The target is a DUF4440 domain-containing protein from a Rhodospirillaceae bacterium.

Target sequence: MSERDAVLFCNDAFYAAFAGRDVDAMESLWAKVDDVSVIHPGWEPLFGRDAVIESWVGILSNENSPAIECRAARAVVRGESATVVCFEEIEGNFLVATNLFVKQDGAWRMTHHQAAPTSGRPSPEDQDQPPSIN

Starting nanobody, numbered sequentially along the chain: QVQLQESGGGLVQAGGSLRLSCAASGSTSNVIWRTWYRQAPGKQREWVATMLFDGATNYASSVEGRFTLSRDNAKNTVYLQMNSLKPEDTAVYYCNLFGFMAQYWGQGTQVTVSS

In silico complex, binder last:
């Protein structure tokens, strides 16, 4: 498995944890360092692992949080860092997300998530691709 | 909390026009987008058109060129102008207001297009 494939697999696991409302899986995906951050749509930035994980606990335990499907994920690997940019589909509408990863003890772990509204959409070709492989 | 009221539905002949309104009461400061969906009997709910908070619009391919979104910020209202209506546009139209951790739905307004 290439490093790019490994990063995309971790990105898929993040969206699977979201879809399953799986707090334990979400916590395990995030790097075990304090230099992590998140910007949820409409929120101020949150810094530090405790704040980031607390935000996910709140979001994943809220039955009103949206169902999100990742579309058209593209990964770039630069040594032991990686960036994934993707669309997040919510019943016909889209956010665009940036997900950052570092390699920690041989595994890719998330260090940043940011999602924002967009009027853009994935191309028809990209919309039919499974999110795990580019 | 936010309440949404759709209006403007009705019976119209093919080729005709209707304008739907979605008026919001309550605070909408955290709203990311406002969306029209439609649902015909026995079918899945279908995305129609969306206006983002900054006024940008997107349309489903089945309605693009025929339907136009607009807004009146003073009335906290989004409008869907529906022109060149077809029998296939017959459905209950729902307004949805999305704020990430909260969604609000109107009760729906019936649009019936006769041939």
């Amino acid at each position: 498995m290439s490093e790019r494939d490994a990063v995309l697999f971790c990105n898929d696991a993040f969206y699977a944890a979201f879809a399953g409302r799986d707090v334990d899986a979400m916590e395990s995906l995030w790097a075990k360092v304090d230099d992590v951050s998140v910007i949820h749509p409409g929120w101020e930035p949150l810094f530090g692992r405790d704040a980031v994980i607390e935000s996910w606990v709140g979001i994943l335990s809220n039955e009103n949080s949206p169902a999100i499907e990742c579309r058209a994920a593209r990964a770039v690997v630069r040594g032991e860092s990686a960036t994934v940019v993707c669309f997040e589909e919510i019943e016909g509408n889209f956010l665009v997300a940036t997900n950052l990863f570092v390699k920690q003890d041989g595994a890719w772990r998330m260090t940043h998530h940011q999602a924002a509204p967009t009027s853009g959409r994935p191309s028809p070709e990209d919309q039919d691709q499974p999110p795990s492989i580019n | 909390q936010v309440q949404l009221q759709e209006s403007g539905g009705g019976l119209v002949q093919a080729g005709g026009s209707l304008r739907l309104s979605c008026a919001a009461s309550g605070s909408t400061s955290n709203v990311i987008w406002r969306t029209w969906y439609r649902q015909a009997p026995g079918k899945q709910r279908e995305w129609v058109a969306t206006m983002l908070f900054d006024g940008a619009t997107n349309y489903a391919s089945s309605v693009e060129g025929r339907f136009t979104l607009s807004r009146d910020n003073a009335k906290n209202t989004v409008y869907l102008q529906m022109n060149s209506l077809k029998p296939e546009d017959t459905a209950v139209y729902y307004c949805n207001l999305f704020g990430f951790m909260a969604q609000y739905w109107g009760q729906g307004t019936q649009v019936t297009v006769s041939s």

All structures and binding outcomes described here were computed, and none was measured in an experiment.

## Trial 1: One edit in each CDR

I32V/L52Q/F98V changed three hydrophobic residues of the starting design, the first parent. In the binder, I32 (CDR1) lay against target P117, L52 (CDR2) against target T118 and S119, and F98 (CDR3) against target P66 and I90.

The predicted effect was strongly negative, and no reliable binding mode emerged. Two smaller side chains and a polar one probably buried less nonpolar surface, but the loss could not be traced to any one edit.

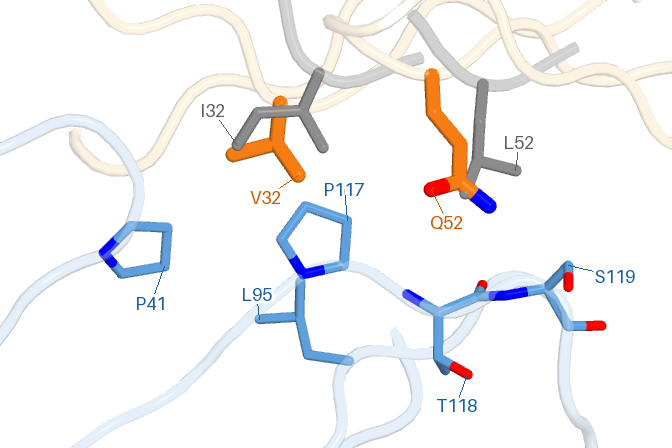
L52Q and I32V near target L95, P117, T118 and S119, with old side chains in gray, new ones in orange and target residues in blue. These views use one predicted model apiece and draw its polar contacts as dashes; the text follows the consensus of the predictions, so the two can differ.

## Trial 2: Tryptophan in CDR1

W33T replaced a CDR1 ring that spanned target I90, N93, F94, L95 and P117.

This variant was far less likely to bind, by the model, which could not place it with confidence. Threonine is too small to cover that broad, largely hydrophobic strand surface, so the single edit suggested that W33 was an anchor.

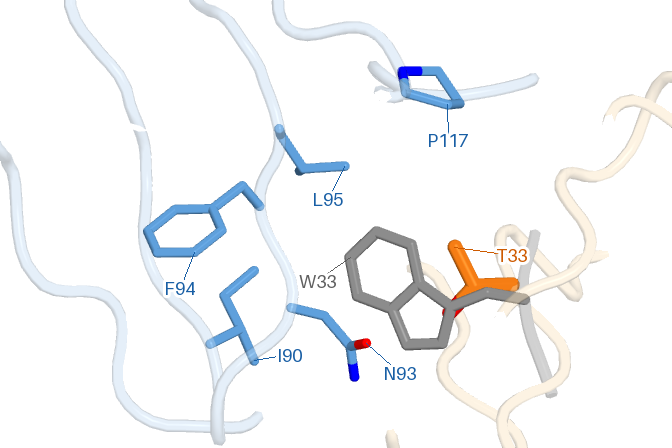
W33T beside target I90, N93, F94, L95 and P117.

## Trial 3: Two glycines

W33G/M101G removed the same ring along with a CDR3 methionine that touched target I59, N62 and S65.

The pair was expected to reduce affinity greatly, and its placement was uncertain. Losing the tryptophan was probably enough to explain this, leaving the contribution of M101 unresolved.

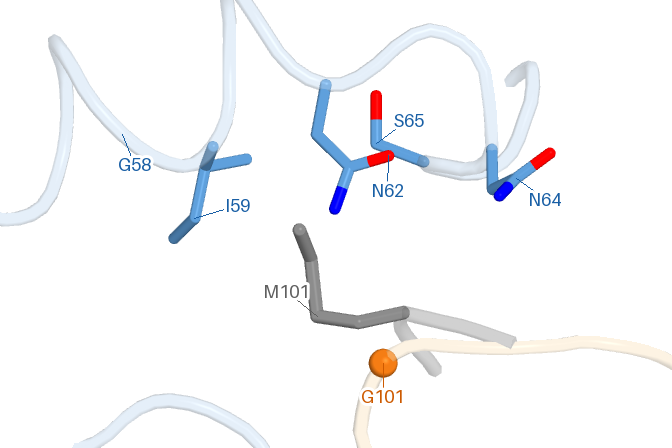
M101G, laid onto the parent's pose, near target G58, I59, N62, N64 and S65.

## Trial 4: Hydrogen-bonding residues

T35L/T50D/N58R altered three polar binder residues. T35 in CDR1 and T50 in CDR2 both hydrogen-bonded to target N93, while N58 in CDR2 bonded to the backbone of target S119.

The result was a much poorer predicted binder with no dependable pose. Leucine's side chain cannot hydrogen-bond, aspartate may have been costly to bury, and arginine would have brought positive charge near target R121. Any of these could have contributed.

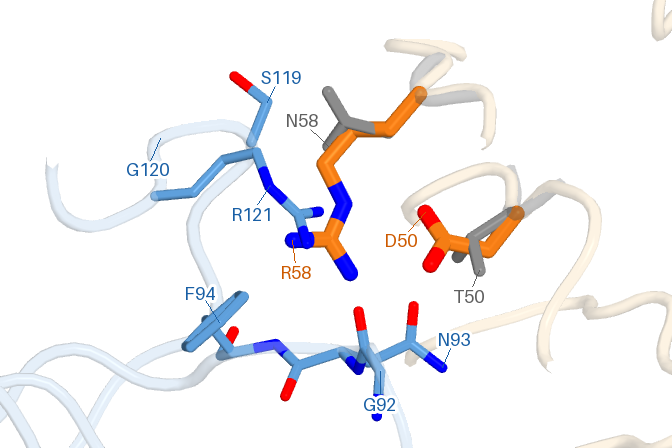
N58R and T50D, laid onto the parent's pose, near target N93, S119 and R121.

## Trial 5: Two phenylalanines

F53H/F98Y exchanged a CDR2 ring resting on target P117 and the CDR3 ring resting on target P66 and I90.

Together the edits were expected to enhance affinity, and the variant became the parent. Y98 kept both contacts and added target L95, while H53 had no lasting partner. Binder M101 gained target F18 and P41, and binder A102 met target N64, although binder F100 drew away from target H40 and P41. A reseating of CDR3 may have helped, but neither edit could be credited alone.

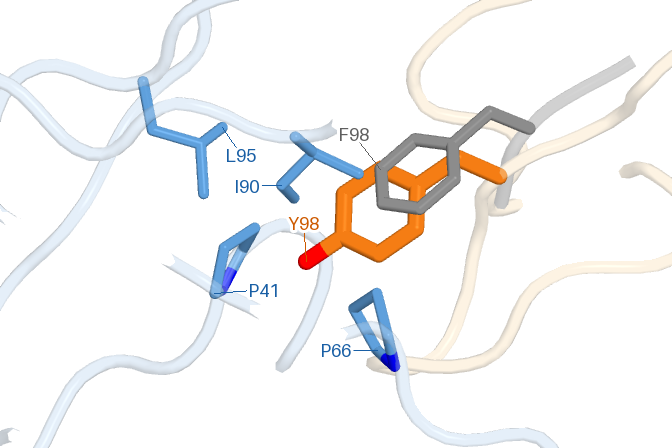
F98Y among target P41, P66, I90 and L95.

## Trial 6: Methionine, arginine and valine

I32M/Y98R/F100V edited CDR1 and CDR3. Binder I32 touched target P41 and P117, Y98 covered target P66, I90 and L95, and F100 only grazed target P41 and W43.

The predicted effect was negative. M32 added target L95, V100 met target P41 and I59, and R98 hydrogen-bonded to the backbone of target N64 but lost L95. Binder M101 traded target F18 and P41 for W43 and N62. The new contacts may not have compensated for putting a charge where a ring had covered nonpolar surface.

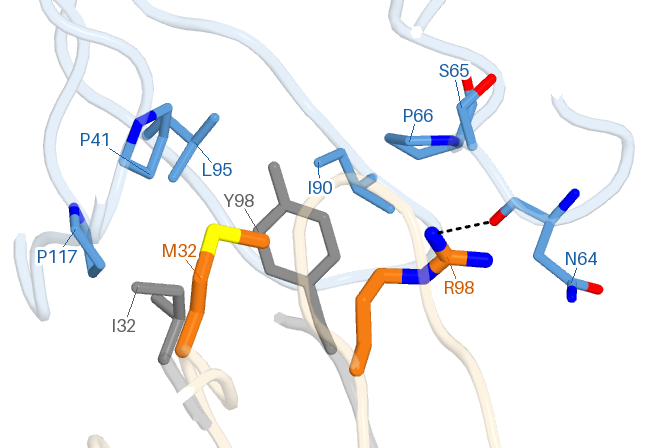
Y98R and I32M near target P41, N64, P66, I90, L95 and P117.

## Trial 7: Two hydroxyl side chains

W33S/F100Y replaced the binder tryptophan over target I90, N93, F94, L95 and P117, and the phenylalanine that brushed target P41 and W43.

By the model, binding became much less likely, and no convincing complex formed. A third small residue at binder position 33 again implicated the missing ring, so little could be learned about Y100.

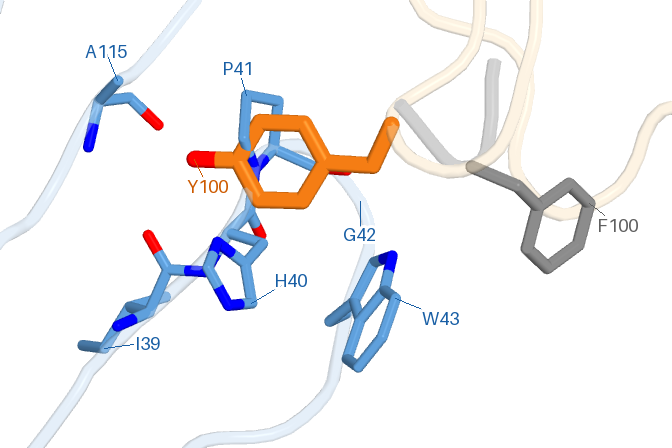
F100Y, laid onto the parent's pose, near target H40, P41, G42 and W43.

## Trial 8: Positions 58 and 98

N58R/Y98V changed the CDR2 asparagine lying against target S119 and the CDR3 tyrosine over target P66, I90 and L95.

A large reduction in affinity was expected, with no trustworthy pose. Both R58 and V98 had appeared in earlier variants that fared as badly, always with other edits. Repulsion from target R121 and poor coverage of the hydrophobic patch both remained plausible.

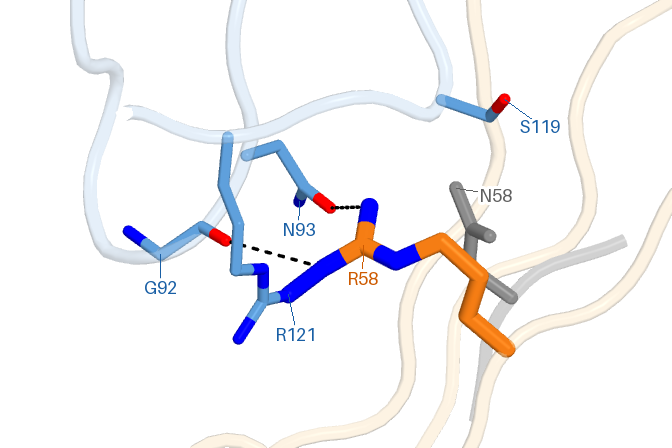
N58R near target G92, N93, S119 and R121.

## Trial 9: Positions 33 and 100

W33F/F100V reduced the size of two binder aromatics, one spanning target I90, N93, F94, L95 and P117, the other skimming target P41 and W43.

This was a poorer predicted binder than the parent. F33 retained target N93, L95 and P117 but lost I90 and F94, while V100 touched target P41, W43 and I59. A single ring seemed to do part of tryptophan's job, preserving a pose where smaller residues had not. V100 may also have contributed to the decline, since binder M101 lost target F18 and P41 in both variants carrying it.

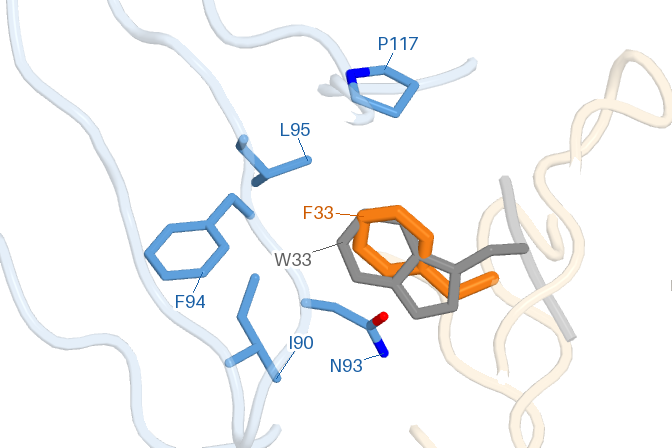
W33F beside target I90, N93, F94, L95 and P117.

## Trial 10: Two aspartates and a threonine

N30D/N58D/Y104T touched all three CDRs. Binder N58 lay against target S119, while N30 and Y104 made only glancing contact with target G42 and N64, respectively.

The edits were expected to reduce affinity. D58 formed a salt bridge with target R121, and neither D30 nor T104 held a steady contact. An exposed salt bridge often gains little over interactions with water, and this one may not have offset the other changes.

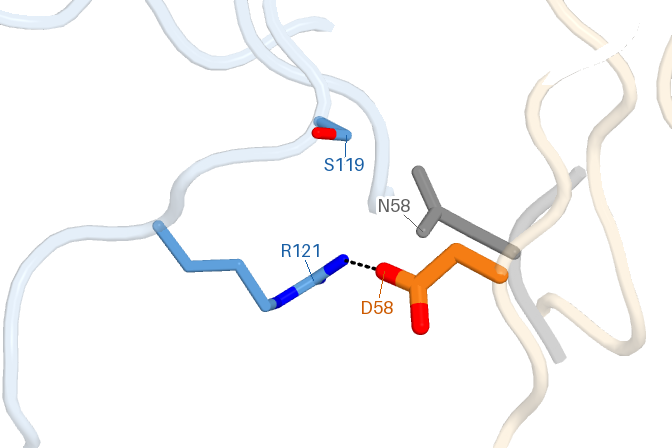
N58D beside target S119 and R121.

## Trial 11: Within CDR2

T50N/L52G replaced the binder threonine that hydrogen-bonded to and nestled against target N93, and the leucine beside target S119.

The predicted effect was large and negative. N50 kept the hydrogen bond without the close packing, G52 had no stable contact, and binder Y37 gained a bond to target N93. These modest shifts did not readily explain so large a drop, though glycine may have loosened CDR2.

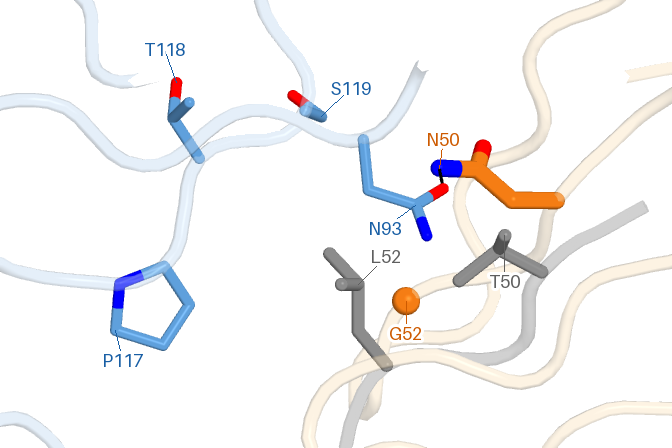
T50N and L52G near target N93, P117, T118 and S119.

## Trial 12: Positions 56, 100 and 103

A56T/F100H/Q103L combined one CDR2 edit with two in CDR3. Binder A56 had no regular partner, and F100 brushed target P41 and W43. Binder Q103 touched target P66 and shared a backbone-to-backbone hydrogen bond with target N64.

The variant was more likely to bind, by the model, and became the new parent. L103 kept both interactions and added target I90, H100 settled against target W43, and T56 just reached target S119. Binder framework residue W105 also met target E91. Leucine plausibly extended the hydrophobic cover over target P66 and I90, although its effect was not isolated.

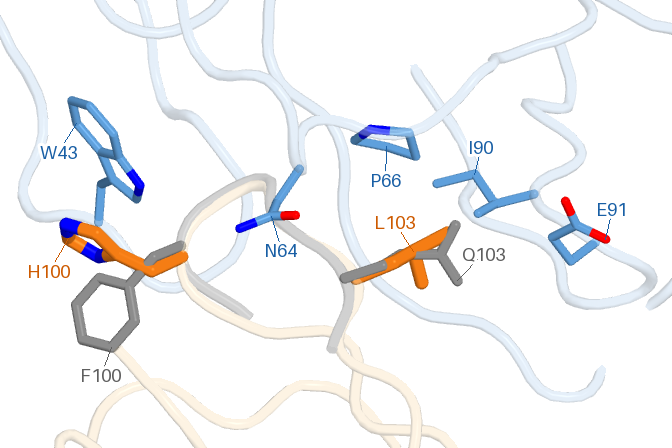
Q103L and F100H near target W43, N64, P66, I90 and E91.

## Trial 13: The hydroxyl at position 98

Y98F restored the original CDR3 residue, removing the hydroxyl from the ring over target P66, I90 and L95.

This single edit gave a better predicted binder and was carried forward. F98 kept all three contacts, and binder M101 added target P66. The hydroxyl had shown no hydrogen bond to the target, so a wholly nonpolar ring probably suited the patch better. In hindsight, F53H may have driven the gain in trial 5, though the surrounding sequence had since changed.

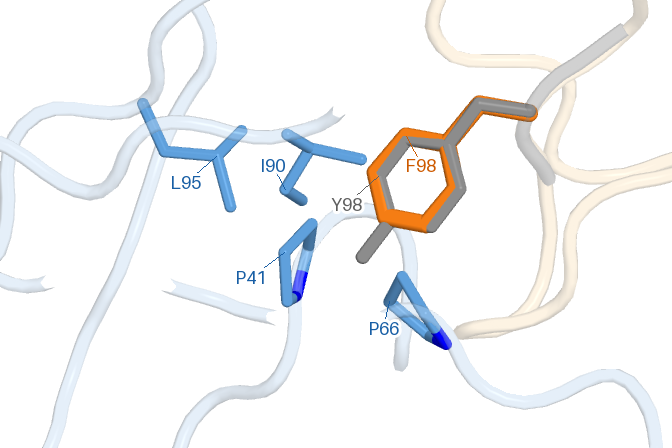
Y98F among target P41, P66, I90 and L95.

## Trial 14: Histidine in CDR3

H100G removed a binder side chain that, in the current parent, both lay against target W43 and hydrogen-bonded to it.

The predicted effect was about neutral, and the parent was retained. G100 made only faint contact with target W43. The histidine's interactions therefore seemed dispensable, pointing toward L103 or T56 as the source of the gain in trial 12.

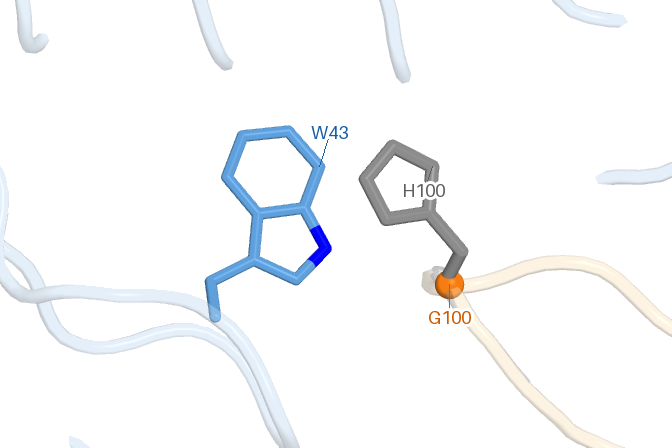
H100G beside target W43.

## Trial 15: Isoleucine in CDR1

I32S put a small polar residue in place of the binder isoleucine touching target P41 and P117.

Affinity was expected to stay about the same, so the parent was kept. S32 only skimmed target P41, G42 and P117, while binder L52 regained target T118. Position 32 apparently contributed little, unlike its neighbor W33.

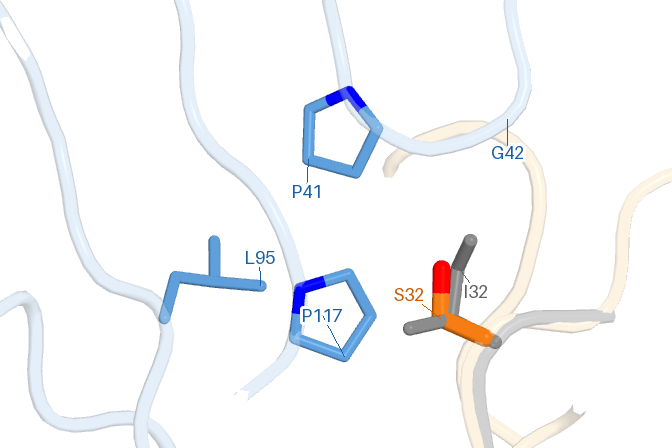
I32S near target P41, G42, L95 and P117.

## The final design

The best design came from trial 13 and differed from the start by F53H/A56T/F100H/Q103L. It was a far better predicted binder than the starting nanobody, with a confidently modelled interface.

Final sequence: QVQLQESGGGLVQAGGSLRLSCAASGSTSNVIWRTWYRQAPGKQREWVATMLHDGTTNYASSVEGRFTLSRDNAKNTVYLQMNSLKPEDTAVYYCNLFGHMALYWGQGTQVTVSS

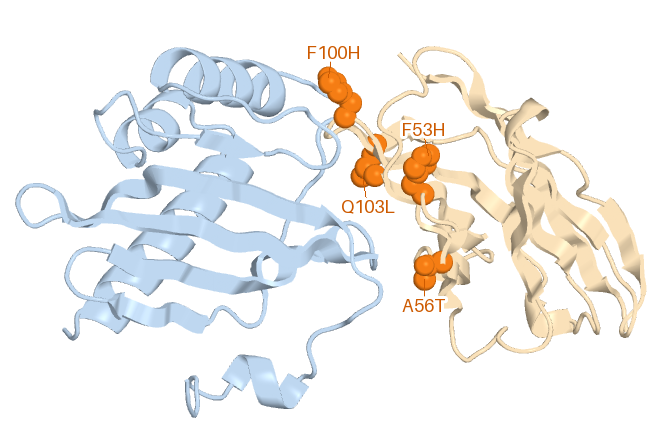
The final complex, with the target in pale blue, the binder in pale orange and side chains that differ from the start as orange spheres.

## What the predictions favored

Above all, the predictions favored broad nonpolar cover of the target surface formed by P66, I90, L95 and P117. Binder position 33 called for tryptophan, and position 98 preferred phenylalanine to tyrosine. Binder L103 extended this cover, and M101 reached target F18, H40, P41, I59 and P66, though neither was tested alone.

Polar contacts bordered that core. Binder T35 and T50 hydrogen-bonded to target N93, and the backbone of binder L103 to that of target N64. The unedited framework residues Y37 and R45 held target E91 through a backbone hydrogen bond and a salt bridge.

The predictions argued most clearly against small residues at binder position 33. Variants with valine or arginine at 98, a charge at 58, or a replacement for T50 or L52 also fared worse, always alongside other edits. Binder positions 32 and 100 each tolerated a much smaller side chain, showing that a visible contact did not always add predicted affinity.